# Side-chain replacements in a minibinder against bacterial 3-dehydroquinate dehydratase

The target was bacterial 3-dehydroquinate dehydratase: MTNADTAGSAGTTGTQDGRRLRFALLNGLNMTNLGRRDQNIYGSIASLQALEDLVAEVGDAVGVDVTAFHSNHEGDLVDFLEANPHMDGYVINPGGLWAFGDPTRIALEETGRPFVEVHFANIFATGHLSTFTQSCDATVMGLRHHGYIGAVVALAASVRAPASN

The starting minibinder was: STLEAYVKYDKKTRTAVVEFPSEEARKDPKLQFVAYAAQAALSFGASDALIKELRALAKKFGLTIEVKREGDITTLIVRKEDN

The predicted pose of the binder on its target:
Amino acid sequence: MTNADTAGSAGTTGTQDGRRLRFALLNGLNMTNLGRRDQNIYGSIASLQALEDLVAEVGDAVGVDVTAFHSNHEGDLVDFLEANPHMDGYVINPGGLWAFGDPTRIALEETGRPFVEVHFANIFATGHLSTFTQSCDATVMGLRHHGYIGAVVALAASVRAPASN
Amino acid sequence: STLEAYVKYDKKTRTAVVEFPSEEARKDPKLQFVAYAAQAALSFGASDALIKELRALAKKFGLTIEVKREGDITTLIVRKEDN
């Protein structure tokens, strides 16, 4: 219940103690084979579903409801973003869209909400420069599945923090 | 006994490193998970807002975080207390 006399801000909004945030977790193309890839690079996560479940569990710990979505069809990612315009933020691993996923990248920009780009590997070290990096609020790469966890925690902190002071 | 991991953020280099002072700490799955999650999150800086979220995460795994700030270095001490 919000007390109008004490709430220059509503009592259940804008904090991890009161209001839950809503994030979407997006995994793009070629992510369904997670768990069968080189574990020195990708770690020991057993499947894409296991990753999504872990990220949702972490979200819950920091007061975030995570809606996970993945598709090998870029149009599905665009449609998902258009159907879900009221998220507080987004976490995306573009997967195979890293170089050519402008429809998805632009759809993310058009939400007007912050997003964090994640990659399992340090893709820069192999000469891969993601187009998503130009639009995101931050990029995390090279920390395997931990990058998703760090992104959720940091995005929650960023969304809840007062403007840059 | 208390197991610890150290996550050290250096503002000048904008990097965070994880240190395990014992092999037992390195092998603990929860301590390892939270320490690497903290390393990833600290790539965005070591603000009080971010540390508050990290403490909430740590609490879910039965861990605590002590913060020490000295100059450009912020150290998160992630602890697993034996009960």
């Amino acid at each position: 219940m919000t007390n109008a006399d004490t709430a220059g801000s509503a009592g259940t909004t804008g904090t991890q103690d009161g209001r839950r945030l809503r994030f979407a977790l997006l995994n793009g193309l070629n992510m369904t084979n997670l768990g069968r890839r080189d574990q020195n690079i990708y770690g020991s996560i057993a499947s894409l579903q296991a990753l999504e479940d872990l990220v949702a569990e972490v979200g819950d710990a920091v007061g975030v409801d995570v809606t996970a979505f993945h598709s090998n069809h870029e149009g599905d990612l665009v449609d998902f973003l258009e159907a879900n315009p009221h998220m507080d933020g987004y976490v995306i691993n573009p997967g195979g869209l890293w170089a050519f996923g402008d429809p998805t990248r632009i759809a993310l920009e058009e939400t007007g909400r912050p997003f964090v780009e994640v990659h399992f590997a340090n893709i820069f070290a192999t000469g891969h420069l993601s187009t998503f990096t130009q639009s995101c609020d931050a990029t995390v790469m090279g920390l395997r599945h931990h990058g998703y966890i760090g992104a959720v925690v940091a995005l929650a902190a960023s969304v809840r923090a007062p403007a840059s002071n | 006994s208390t197991l610890e991991a150290y996550v050290k953020y250096d503002k000048k280099t904008r990097t965070a490193v994880v240190e395990f002072p014992s092999e037992e700490a390195r092998k603990d799955p929860k301590l390892q998970f939270v320490a690497y999650a903290a390393q990833a999150a600290l790539s965005f800086g070591a603000s009080d807002a971010l540390i508050k979220e990290l403490r909430a995460l740590a609490k879910k795994f039965g861990l605590t975080i002590e913060v020490k700030r000295e100059g450009d270095i912020t150290t998160l001490i992630v602890r697993k207390e034996d009960n």

Every structure and every effect on binding described here came from computational prediction, and none was measured.

## A to K at position 49

In the starting design, which served as the first template, A49 of helix 3 only grazed target A157 and A161. Its replacement by K was predicted to be strongly deleterious. The mutant could not be placed reliably on the target, perhaps because a long, charged side chain was hard to accommodate there.

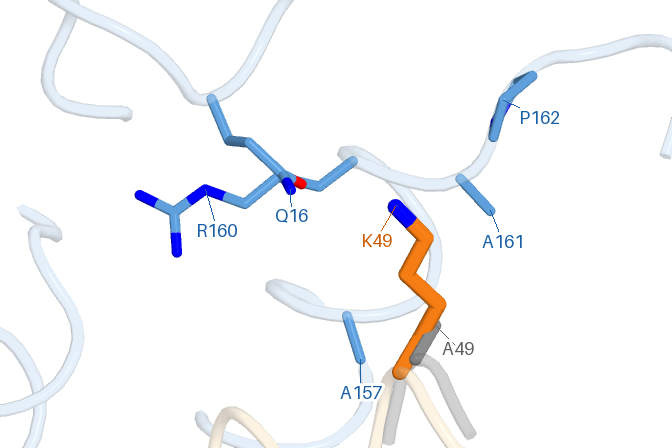
A to K at position 49, with the old side chain in gray, the new one in orange, and target residues including A157, R160 and A161 in blue. Dashes in these pictures mark polar contacts in a single prediction; some don't hold up in repeat predictions, and the text doesn't count them.

## Q to S at position 39 and A to E at position 40

On binder helix 2, Q39 brushed target L143 and A40 rested against target H146. Predicted affinity fell sharply with this pair, and no dependable binding mode emerged. Burying a carboxylate in place of a methyl group may have been costly, although neither replacement was tested alone.

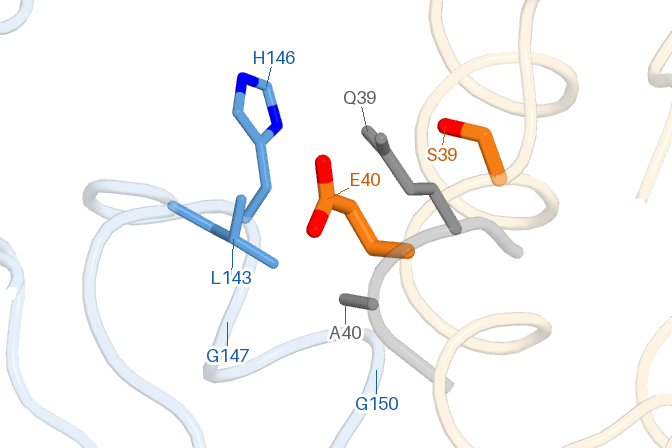
Q to S at position 39 and A to E at position 40, with target L143, H146, G147 and G150.

## Y to L at position 36 and A to D at position 49

Binder Y36, on helix 2, lay against target H146, while A49 skimmed target A157 and A161. This mutant was predicted to bind much more weakly. L36 still met target H146 and D49 made only glancing contacts, but binder K52 lost its salt bridge to target D17. Together with the earlier K mutant, this suggested that position 49 tolerated neither charge, though L36 may have shared the blame.

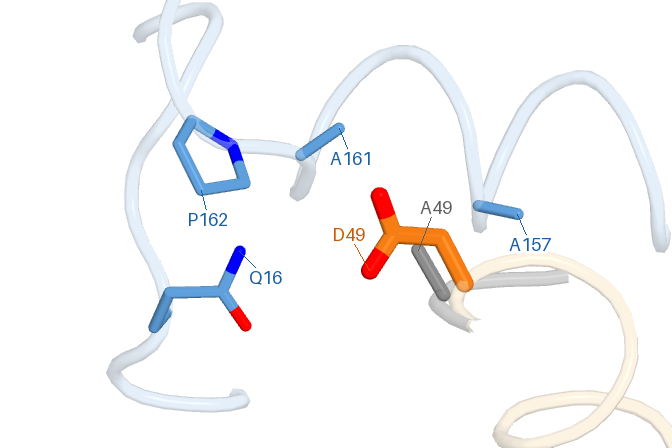
A to D at position 49, with target Q16, A157, A161 and P162.

## K to H at position 60

K60, on binder helix 3, leaned on target A61. The replacement was predicted to be beneficial, and the mutant became the template. H60 kept that contact and also lay against target E57, forming a hydrogen bond to it, while binder F61 gained contact with the same glutamate. The compact imidazole probably offered the carboxylate a better-placed partner than the flexible lysine had.

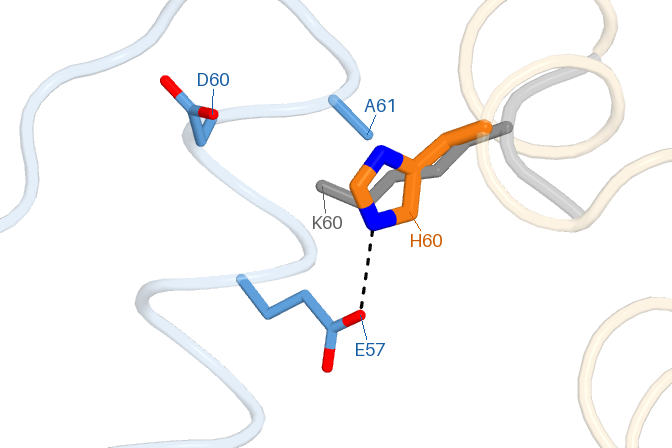
K to H at position 60, with target E57, D60 and A61.

## K to Q at position 52 and K to H at position 59

On helix 3, binder K52 formed a salt bridge with target D17, whereas K59 had no lasting contact with the target. The pair was predicted to be neutral and was not kept. Neither new residue engaged the target, so the salt bridge apparently contributed little, as is common for exposed ion pairs.

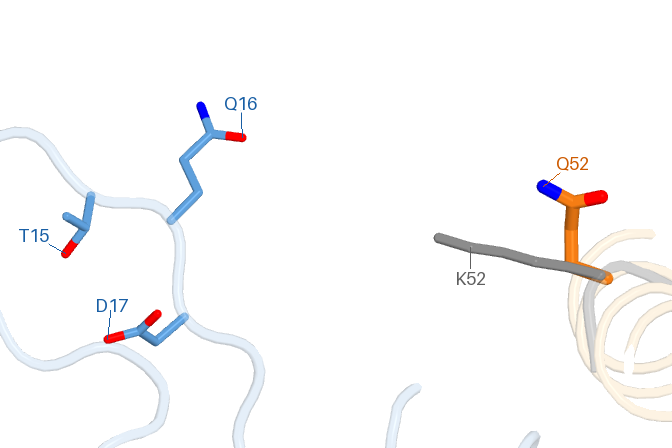
K to Q at position 52, with target T15, Q16 and D17.

## A to G at position 37 and F to Y at position 61

Binder A37, on helix 2, touched target I149, and F61, on helix 3, touched target E57. The modelled interface improved, and both replacements entered the template. Y61 added a hydrogen bond to target E57, G37 sat lightly by target H146, I149 and G150, and binder L50 gained contact with target A157. The new hydroxyl was a plausible cause, but removing the methyl group at position 37 may also have let the helices settle differently.

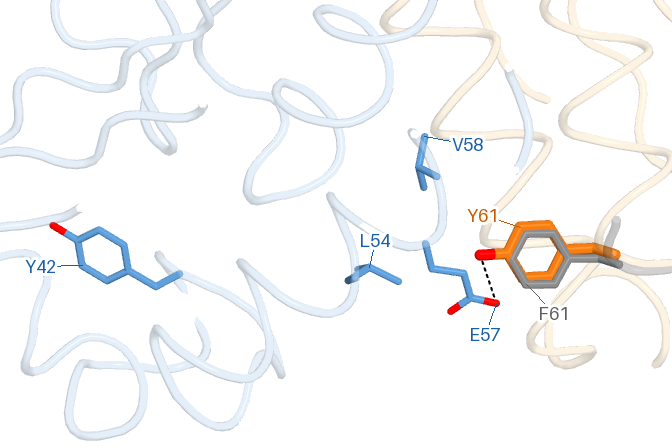
F to Y at position 61, with target Y42, L54, E57 and V58.

## E to R at position 53

E53, on binder helix 3, lay across target A156 and A157 and formed a salt bridge with target R160. Predicted binding was far weaker after this charge reversal. No reliable complex was obtained, most likely because attraction to target R160 had turned into repulsion.

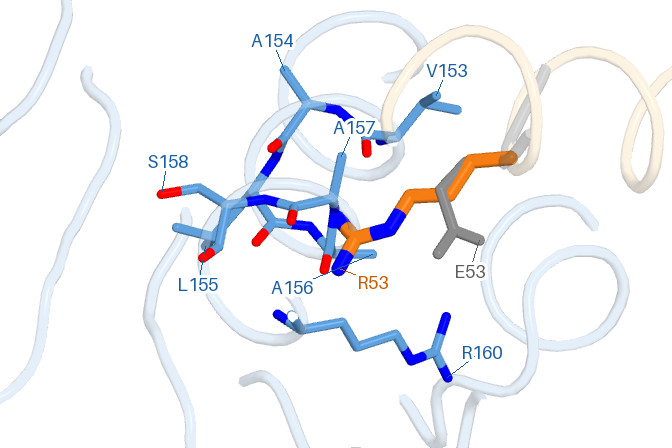
E to R at position 53, overlaid on the template's pose, with target residues including A156, A157 and R160.

## L to A at position 50 and L to F at position 57

Along binder helix 3, L50 covered target V153, A154 and A157, and L57 met target V58. Predicted affinity was essentially unchanged, so the template stayed. A50 retained only a faint contact with target A157, while F57 reached target I149 and V153 as well as V58. Hydrophobic contact gained at one position may have offset that lost at the other.

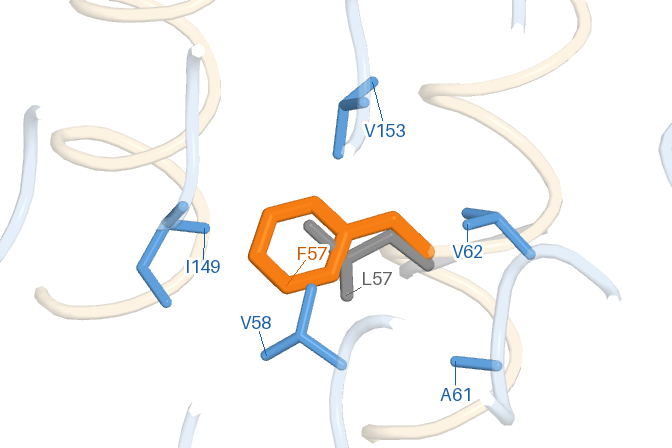
L to F at position 57, with target residues including V58, I149 and V153.

## E to W at position 53 and Y to F at position 61

Binder E53 paired with target R160, and binder Y61 donated a hydrogen bond to target E57. Replacing both was predicted to be highly deleterious, leaving the binder without a trustworthy placement. Neither new side chain could reproduce the old polar interaction. Since earlier templates had tolerated F61, the bulky, uncharged W53 was the likelier cause.

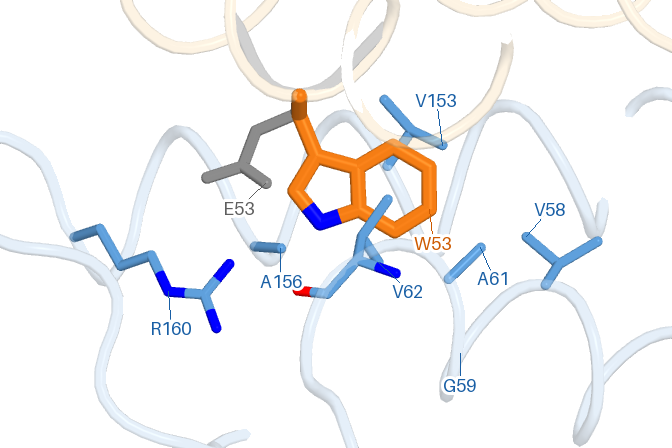
E to W at position 53, overlaid on the template's pose, with target residues including V153, A156 and R160.

## A to F at position 40 and F to Y at position 44

On binder helix 2, A40 lightly touched target L143, H146, G147 and G150, while F44 nestled among target V116, A138, V140, A151 and A154. Predicted affinity dropped steeply, and the mutant found no convincing position on the target. A ring at position 40 may have been too large, or the Y44 hydroxyl may have been unwelcome in a nonpolar patch.

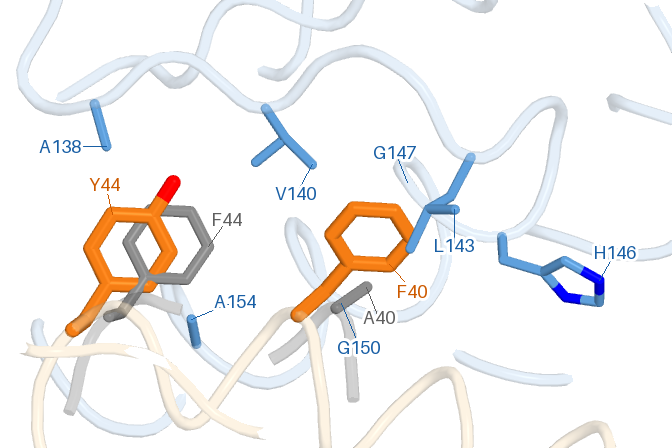
A to F at position 40 and F to Y at position 44, with target residues including A138, V140, H146 and G147.

## F to L at position 33 and Y to R at position 36

Binder F33, on helix 2, contacted target L54, V58 and I149, and Y36 contacted target H146. The mutant was predicted to bind more tightly and became the template. L33 kept only the contact with target I149, and R36 still lay against target H146. These contacts did not explain the gain, and neither replacement could be credited alone.

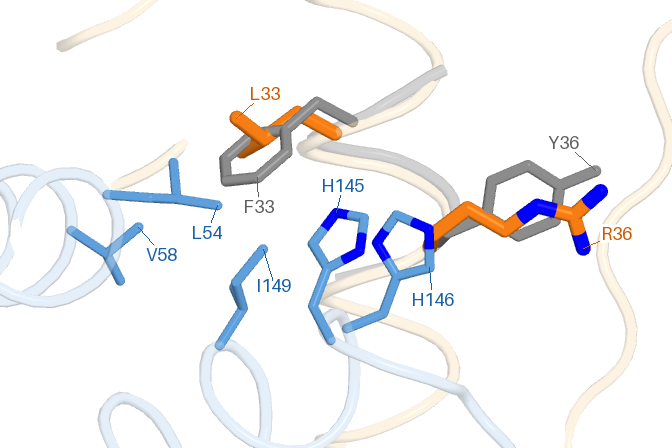
F to L at position 33 and Y to R at position 36, with target L54, V58, H145, H146 and I149.

## K to E at position 11

K11 sat in a binder loop with no persistent target contact. Reversing its charge was predicted to be neutral, and the replacement was not adopted. E11 was likewise away from the interface, which probably explained the indifference. A contact between binder K52 and target D17 appeared without evident benefit.

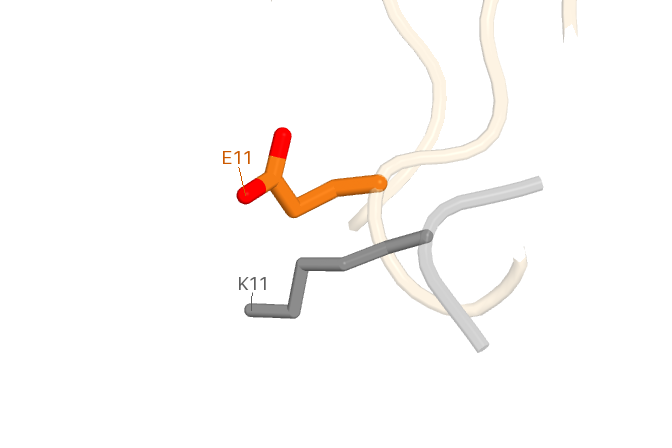
K to E at position 11, with no target residue near enough to be drawn.

## K to E at position 11 and S to L at position 43

The same loop replacement was combined with one on helix 2, where binder S43 grazed target V140. Predicted binding stayed about the same, and the template was retained. L43 merely brushed target L143, suggesting that little of its added hydrophobic surface was buried.

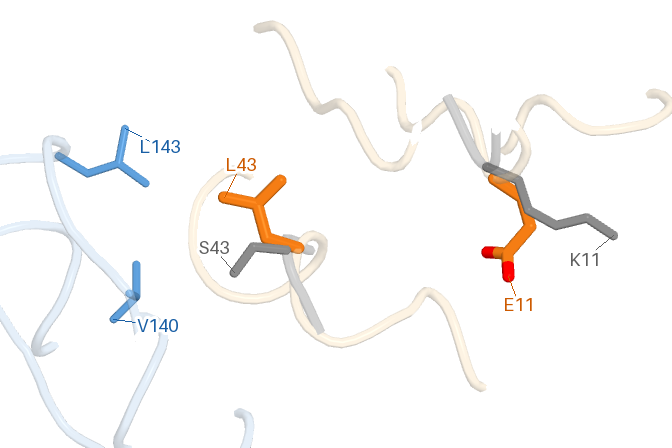
S to L at position 43 and K to E at position 11, with target V140 and L143.

## L to Y at position 33

In the template, binder L33 rested on target I149. With Y there, predicted affinity fell, although the ring reached target L54 as well as I149. The extra contact evidently did not help, possibly because the larger side chain and its polar hydroxyl fitted this hydrophobic surface less well.

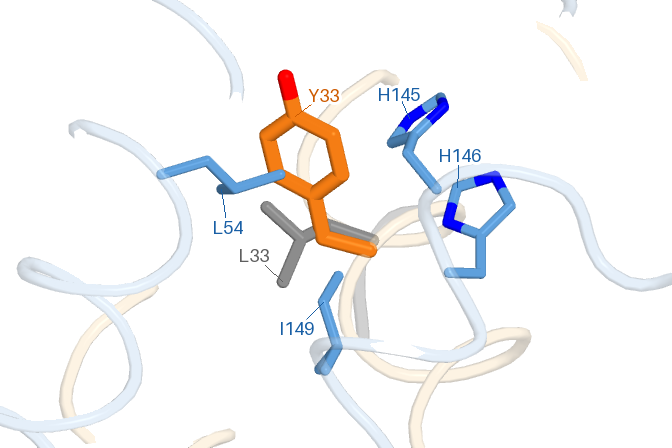
L to Y at position 33, with target L54, H145, H146 and I149.

## A to I at position 40 and L to Q at position 57

Binder A40 lay close to target V140, L143, H146, G147 and G150, and binder L57 pressed against target V58. The modelled interface deteriorated severely, with no well-defined arrangement of the two proteins. The branched I40 may have crowded the target helix, while Q57 would have put a polar amide against a hydrophobic surface. The two effects could not be separated.

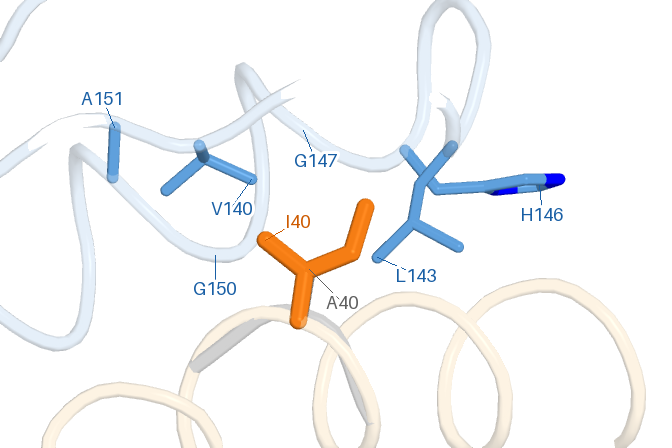
A to I at position 40, overlaid on the template's pose, with target residues including H146, G147 and G150.

## The final design and what the predictions favored

The best design carried F to L at position 33, Y to R at position 36, A to G at position 37, K to H at position 60 and F to Y at position 61. It was predicted to bind far more tightly than the start, through a confidently modelled interface.

Its sequence was: STLEAYVKYDKKTRTAVVEFPSEEARKDPKLQLVARGAQAALSFGASDALIKELRALAKHYGLTIEVKREGDITTLIVRKEDN

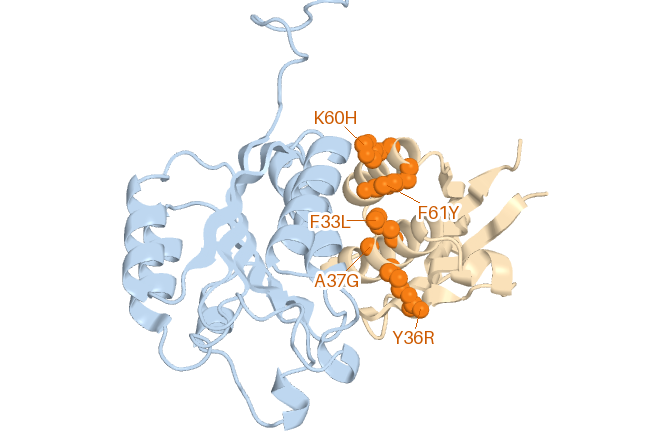
The whole final complex, with the target in pale blue, the binder in pale orange and the side chains that differ from the start as orange spheres.

The predictions favored a largely nonpolar face built from two binder helices. On helix 2, L33 met target I149, the small A41 sat over target G150, and the aromatic F44 covered target V116, A138, V140 and A154. On helix 3, binder L50, L54 and L57 together covered target V153, A154, A157 and V58.

Around this core, the predictions favored matched polar partners: an acid at binder position 53 for target R160, and hydrogen-bonding rings, H60 and Y61, for target E57. Binder R36, against target H146, belonged to the favored design too, but like G37 it was never assessed alone.

The predictions disfavored a charge at binder position 49, R or W at position 53, and Y at position 33. Every mutant that enlarged binder A40 also fared badly, although each carried a second replacement, so keeping position 40 small and positions 44 and 57 nonpolar was the cautious reading. The replacements tried at binder positions 11, 43, 52 and 59 made little difference to predicted binding.